User: This site on a bacterial DUF7718 domain-containing protein mixes exposed aromatic rings and leucines with hydroxyl groups and an open stretch of backbone. How can a nanobody cover the greasy parts while satisfying the polar ones?

Target: MGRRTEYVIMFDDGVRKRHSHQTEKGCVQYFVVQLEVKVEDVWKVVIRYDCAHGFAHIDTYDLRGNQRKTELDLTFESALSYADWDLNENWEKYTQKFLRGEKL

Starting nanobody: QVQLQESGGGLVQAGGSLRLSCAASGYTSSIIYTGWYRQAPGKEREFVAAISSTGGTHYADSVKGRFTISRDNAKNTVYLQMNSLKPEDTAVYYCAAITKRSERITEYWGQGTQVTVSS

Modelled complex:
């Protein structure tokens, strides 16, 4: 039986981190950690760390929804902790770039 | 590439202190983030503390106020000062370094050091 952890951290009005992960027998099986920004009452993803397709990666988005993917050669445990740290430290910079239409 | 060696583990009474060291060798200039993790038998490996190349630190809630992570760049060594130790801190402690070279982000792990806290 796996354990599931989900929570949201509000960094500012209209800026939040969403964290979700699942463990089984002490191993991280699934995670999504993402920065979201509210634009015209719609939450948009700015940057997402996840393990879709069996490997850790980063998806970054612009205001028009164009995606860029970067592969991470990390264990899921390291990728999860790194993702939390990166968003906690850099959310303001990422938000400003996103809202200005700049590449992350 | 990068090799990590933990040291400083041992047996200590509850309320006591230990300092763990994670010495890095190899291409250490590529390290952007060094973390400590721990694993007790039959439990999942859990995050303890980390320090970035810019000096930012963060901690698991269970260790905040008791553990301090720091870095000596001249020695390429990251320290974990563990104070007010409790029996529930008993685990093998691992350090891991995340490296970035160009667009490649990868990790290296040490072999671990045992910390045992007796009641």
């Amino acid at each position: 039986m796996g354990r599931r952890t989900e929570y949201v951290i509000m960094f500012d009005d209209g800026v939040r981190k969403r964290h979700s992960h699942q463990t089984e027998k002490g191993c991280v099986q699934y995670f999504v950690v993402q920065l979201e920004v509210k634009v015209e009452d719609v939450w948009k993803v700015v940057i997402r760390y996840d393990c879709a397709h069996g490997f850790a990666h980063i998806d970054t988005y612009d205001l028009r929804g164009n995606q860029r993917k970067t592969e991470l050669d990390l264990t899921f445990e390291s990728a999860l902790s790194y993702a939390d740290w990166d968003l906690n430290e850099n959310w303001e910079k990422y938000t400003q770039k996103f809202l200005r239409g700049e590449k992350l | 590439q990068v090799q990590l060696q933990e040291s400083g583990g041992g047996l200590v009474q509850a309320g006591g202190s230990l300092r763990l060291s994670c010495a890095a060798s190899g291409y250490t200039s590529s390290i952007i983030y060094t973390g400590w993790y721990r694993q007790a038998p039959g439990k999942e490996r859990e995050f303890v503390a980390a320090i970035s190349s810019t000096g930012g630190t963060h901690y698991a809630d269970s260790v905040k106020g008791r553990f301090t992570i720091s870095r000596d760049n001249a020695k390429n060594t990251v320290y974990l000062q563990m104070n007010s130790l409790k029996p529930e801190d008993t685990a093998v402690y691992y350090c891991a370094a995340i490296t970035k070279r160009s667009e490649r982000i990868t990790e290296y792990w040490g072999q671990g050091t045992q910390v045992t806290v007796s009641s």

Reply: We can compare substitutions one at a time against the working design, the best so far. All structures and binding effects here are computed estimates that only experiments could confirm. Numbering is sequential along each chain, without an antibody scheme.

User: True or false: p.Ile105Trp strengthens binding to the target.

Reply: True, predicted binding improves, and this becomes the working design. In CDR3, Ile105 lies against target Leu72 and Leu74, and its backbone hydrogen-bonds to that of Asp73. Tryptophan keeps these contacts and also reaches target Ile58 and Tyr82. The wider hydrophobic coverage probably outweighs the contacts that binder Thr106 and Glu107 lose with Asp73.

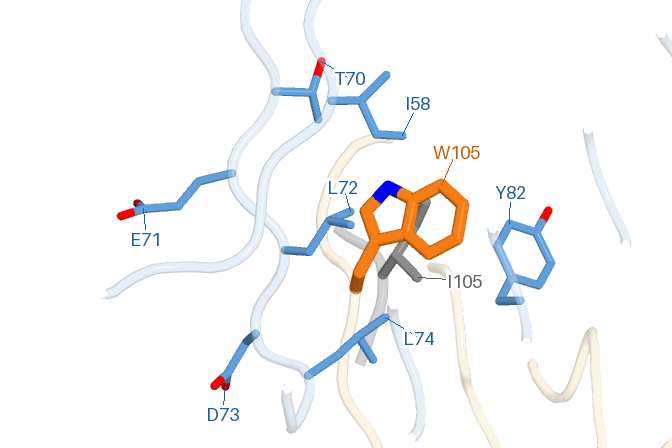
p.Ile105Trp, with the old side chain gray, the new one orange, and target residues including Ile58, Leu72, Leu74 and Tyr82 blue. Here and below, any dashes link polar atoms that lie close in one sampled model; only those that persist from model to model count as bonds in the text.

User: Does p.Ile32Val disrupt association with the target?

Reply: No, modelled association is about the same. Ile32 in CDR1 rests on target Tyr82, which the shorter valine only grazes, so that contact seems to contribute little. Isoleucine stays.

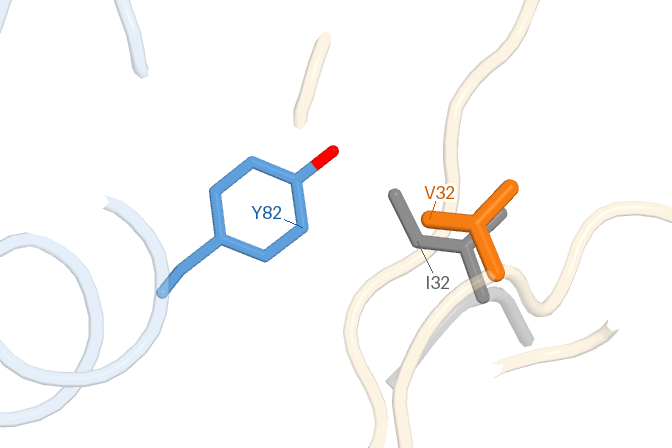
p.Ile32Val beside target Tyr82.

User: Is it correct to say that p.Ser52Ala outperforms the working design?

Reply: Correct; it is predicted to bind better and is carried forward. Both side chains at this CDR2 position sit against target Trp85, so the contacts alone do not explain the gain. A methyl group may suit the indole ring better than a hydroxyl that must shed water.

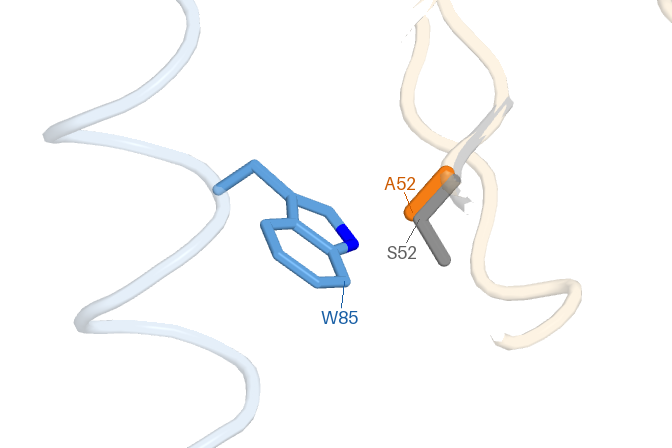
p.Ser52Ala beside target Trp85.

User: Is the p.Glu107Asp variant an upgrade or a downgrade?

Reply: A large predicted upgrade, and it joins the working design. Either acid in CDR3 touches target Leu74 and Thr75 and hydrogen-bonds to the Thr75 backbone and the Thr75 and Ser78 hydroxyls. The new contacts come from the framework: binder Tyr37 meets Ser78, and binder Trp109 touches and hydrogen-bonds to Thr75. The shorter aspartate plausibly draws the surfaces closer while keeping the same polar network.

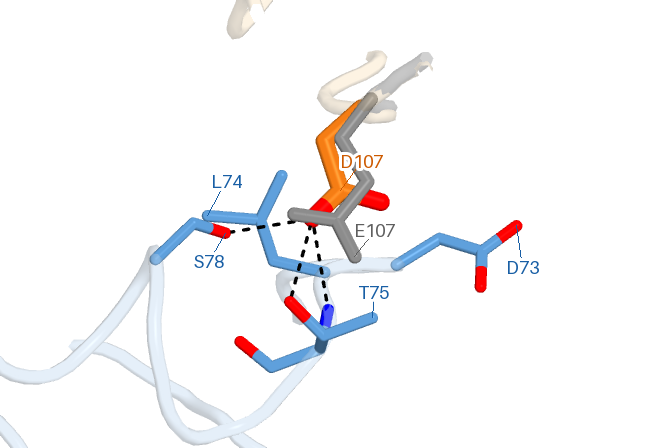
p.Glu107Asp with target Leu74, Thr75 and Ser78.

User: Does p.Ile98Tyr sacrifice binding strength?

Reply: Yes, predicted strength falls sharply. Ile98 in CDR3 nestles against target Leu74, Ser78 and Tyr82. The tyrosine variant cannot be placed reliably on the target, so its contacts are unknown, but the ring may be too large for the space.

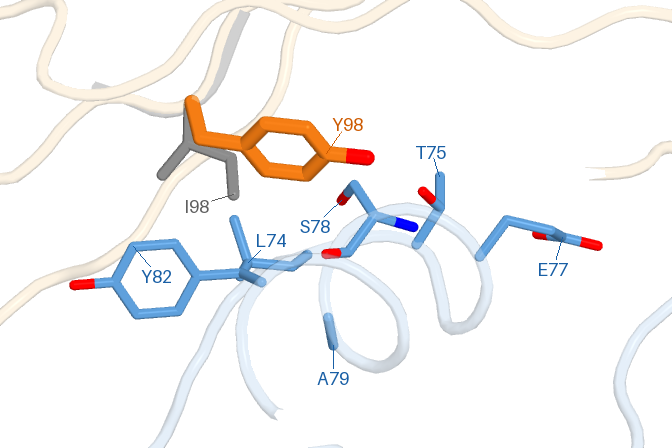
p.Ile98Tyr laid onto the earlier design's pose, with target Leu74, Ser78 and Tyr82.

User: Rate p.His58Met as positive, negative, or null for affinity.

Reply: Null, most likely, by the prediction. Binder His58 in CDR2 leans on target Trp85. Methionine does too and extends to target Asp84, but the added contact brings no evident benefit, so histidine remains.

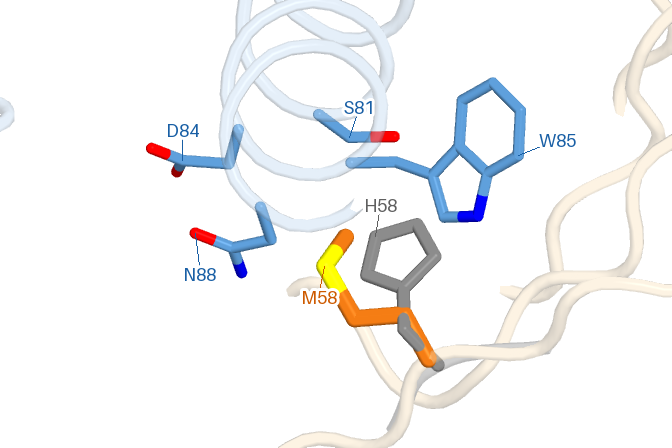
p.His58Met near target Asp84 and Trp85.

User: True or false: p.Thr57Val strengthens binding.

Reply: False; computed binding is essentially unchanged. This CDR2 threonine only brushes target Trp85, and valine makes no lasting target contact, which probably leaves little to gain or lose.

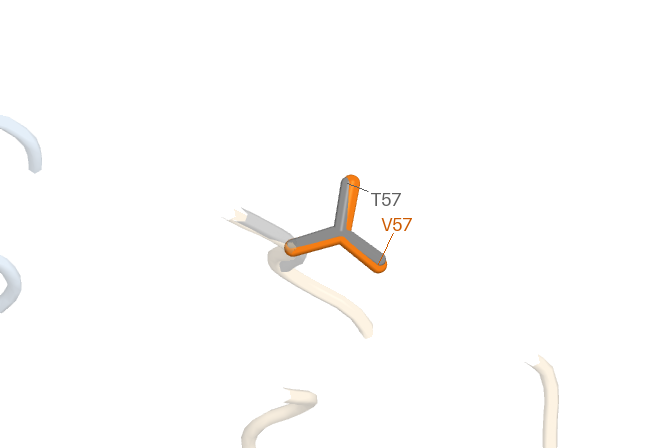
p.Thr57Val, with no target residue close enough to draw.

User: Does p.Ile98Trp disrupt association?

Reply: Yes, predicted association is severely disrupted. The fit of isoleucine against target Leu74, Ser78 and Tyr82 gives way to a complex too uncertain to interpret. Together with the tyrosine result, this suggests that the position has no room for a large aromatic ring.

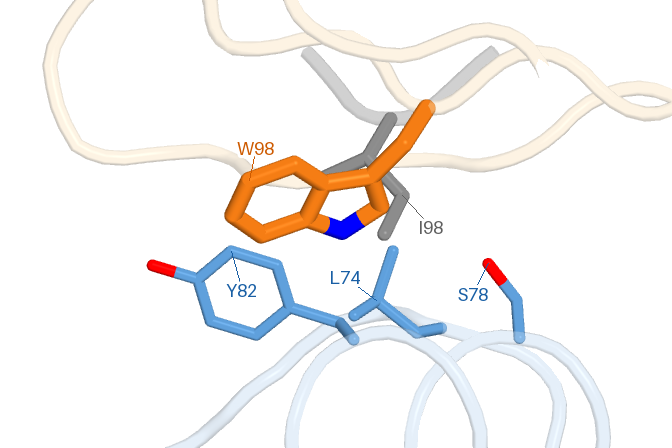
p.Ile98Trp with target Leu74, Ser78 and Tyr82.

User: Is it correct to say that p.His58Asp outperforms the working design?

Reply: Incorrect; predicted performance is on par. Aspartate maintains the contact with target Trp85, so this binder position appears not to need a ring and to tolerate a negative charge.

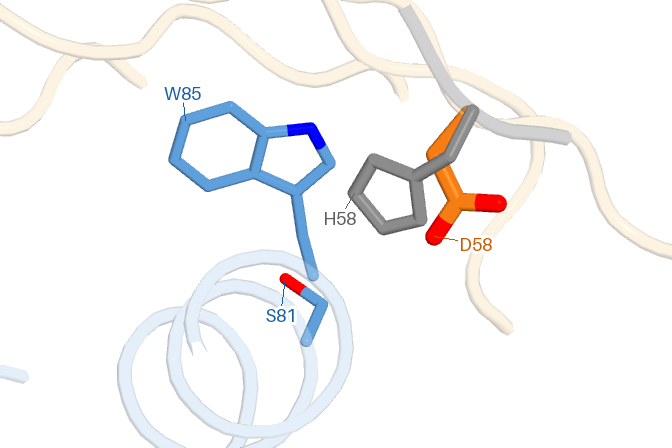
p.His58Asp near target Ser81 and Trp85.

User: Is the p.Asp107Val variant an upgrade or a downgrade?

Reply: A downgrade in modelled binding. Valine touches target Asp73 and Leu74 but cannot make aspartate's hydrogen bonds to Thr75 and Ser78. The nanobody shifts: its Ile32 leaves target Tyr82, its Tyr33 loses hydrogen bonds to target Ser81, and its Glu46 nears the like-charged target Glu77. New hydrogen bonds elsewhere in CDR3 do not appear to compensate, which suggests that the carboxylate holds the binder in register.

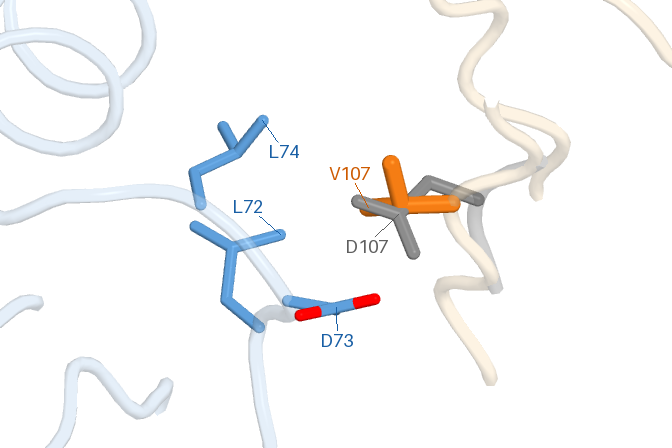
p.Asp107Val, with the old binder laid onto the new pose, beside target Leu72, Asp73 and Leu74.

User: Does p.Tyr33Leu sacrifice binding strength?

Reply: Yes, a large loss is predicted. In the working design, Tyr33 in CDR1 lies against target Tyr82 and Trp85 and hydrogen-bonds to both the backbone and side chain of Ser81. Leucine still touches both rings but has no hydroxyl for Ser81. Binder His58 also loses Trp85, and binder Trp109 loses its hydrogen bond to target Thr75. Despite some new contacts from CDR3, hydrophobic contact alone seems insufficient here.

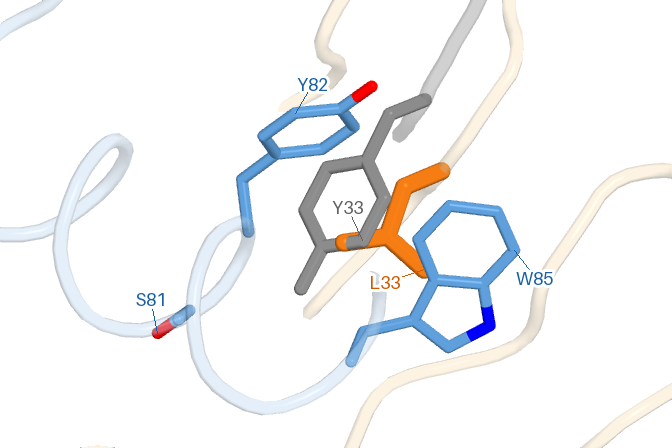
p.Tyr33Leu with target Ser81, Tyr82 and Trp85.

User: Rate p.Tyr33Val as positive, negative, or null for affinity.

Reply: Strongly negative, by the prediction. Valine reaches only target Tyr82, giving up Trp85 as well as the Ser81 hydrogen bonds. Both aliphatic replacements point to the value of tyrosine's ring and hydroxyl, though neither separates the two contributions.

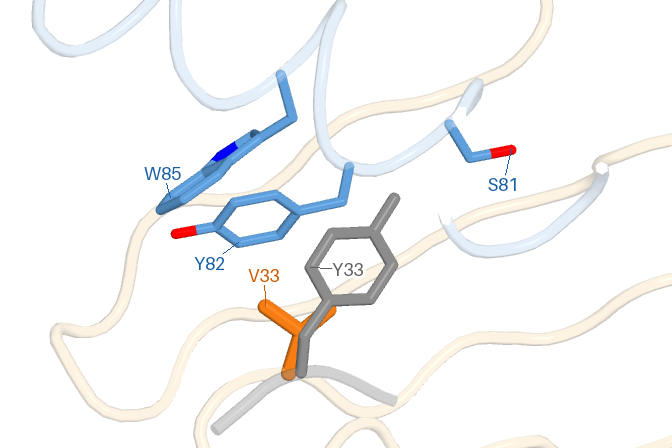
p.Tyr33Val with target Ser81, Tyr82 and Trp85.

User: True or false: p.Thr54Ser strengthens binding.

Reply: False; binding is expected to stay about the same. Both residues at this CDR2 position only skim target Trp85, so threonine's extra methyl seems unimportant.

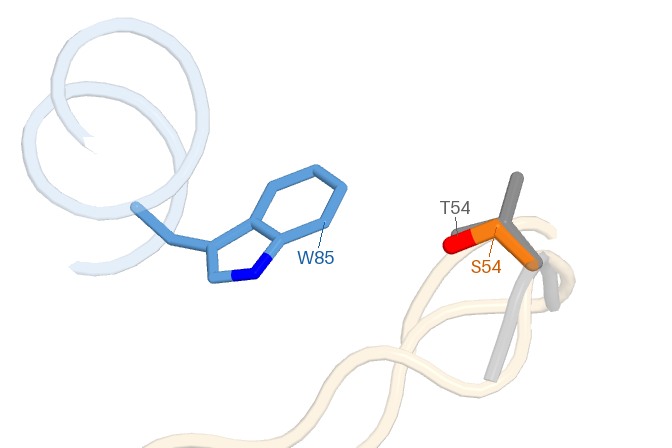
p.Thr54Ser near target Trp85.

User: Does p.His58Ser disrupt association?

Reply: No, computed association is essentially unaffected. Serine nearly loses touch with target Trp85, while binder Glu103 gains a hydrogen bond to target Thr70. With methionine and aspartate also neutral, binder position 58 appears to carry little of the interface.

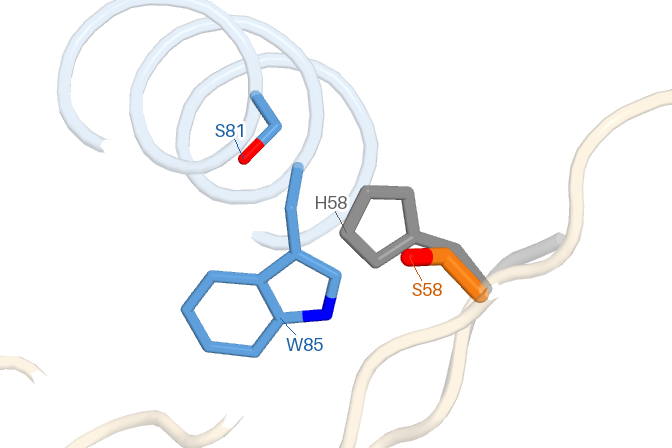
p.His58Ser near target Ser81 and Trp85.

User: Is it correct to say that p.Gly56Phe outperforms the working design?

Reply: Incorrect; it is predicted to underperform. Gly56 in CDR2 hardly reaches target Trp85, whereas phenylalanine lies against it, so the contacts do not explain the loss. Glycine may allow a loop conformation that is strained with phenylalanine.

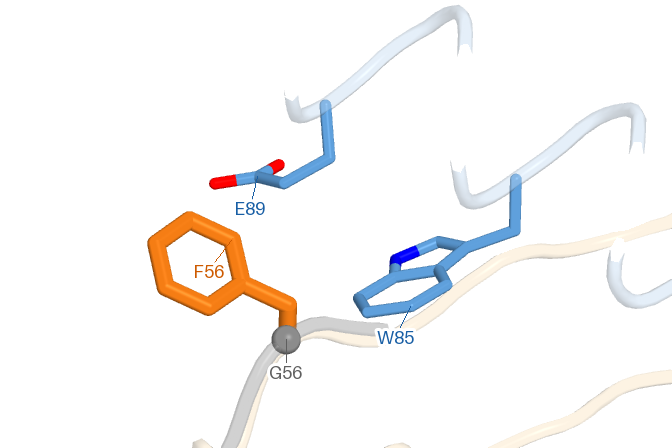
p.Gly56Phe near target Trp85 and Glu89.

User: Is the p.Thr106Asp variant an upgrade or a downgrade?

Reply: Neither; the prediction is a sideways move. Thr106 in CDR3 makes only glancing contact with target Asp73 and Leu74. Aspartate brings a like charge near Asp73 without evident cost, perhaps because water screens the repulsion.

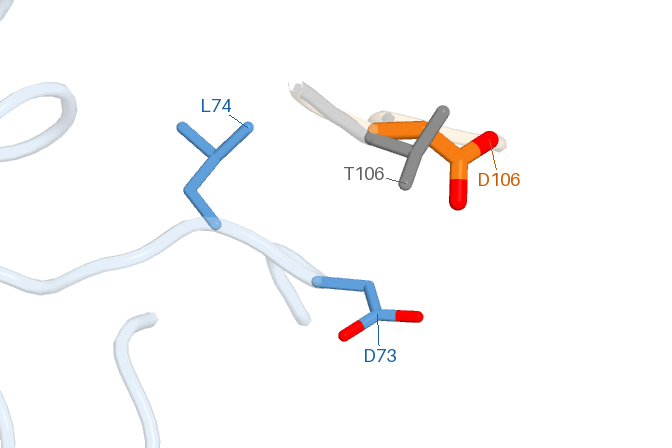
p.Thr106Asp beside target Asp73 and Leu74.

User: Does p.Thr106Ser sacrifice binding strength?

Reply: No, predicted strength is preserved. Serine is as loosely engaged with target Asp73 and Leu74 as threonine. Binder Tyr33 and Tyr37 gain contacts with target Ser81 and Glu77, respectively, without a clear benefit, so threonine stays.

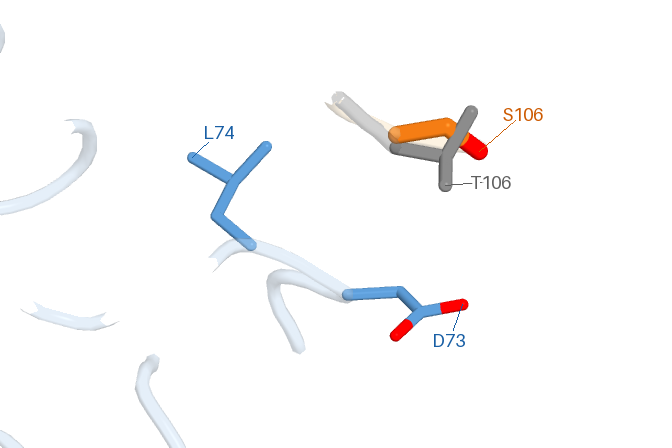
p.Thr106Ser beside target Asp73 and Leu74.

User: Which design ranks best overall?

Reply: The one carrying p.Ser52Ala + p.Ile105Trp + p.Glu107Asp. It is predicted to bind far better than the start, with a confidently modelled interface.

Final nanobody: QVQLQESGGGLVQAGGSLRLSCAASGYTSSIIYTGWYRQAPGKEREFVAAIASTGGTHYADSVKGRFTISRDNAKNTVYLQMNSLKPEDTAVYYCAAITKRSERWTDYWGQGTQVTVSS

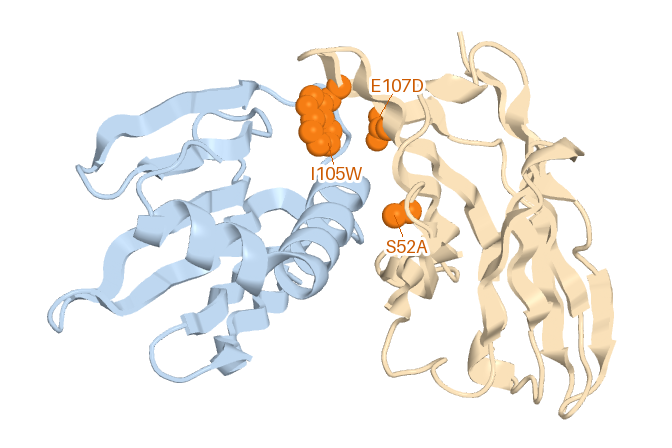
The whole final complex, with the target pale blue, the binder pale orange, and side chains that differ from the start as orange spheres.

User: What does this target want from a binder?

Reply: The predictions favor hydrophobic side chains sized to their sites. Binder position 105 does better with a broad tryptophan spanning target Ile58, Leu72, Leu74 and Tyr82. Position 98 suits a compact isoleucine, and position 52 prefers alanine to serine against target Trp85.

They also favor two polar anchors: a short carboxylate at binder 107 for target Thr75 and Ser78, and tyrosine at binder 33, bonding to target Ser81 while touching Tyr82 and Trp85. The binder's framework adds contacts through Tyr37, Glu44, Arg45, Phe47 and Trp109, though no variant tests them. Binder positions 32, 54, 57, 58 and 106 tolerate the substitutions tried without benefiting.

The predictions argue against large aromatics at 98, leucine or valine at 33, valine in place of the acid at 107, and phenylalanine in place of Gly56.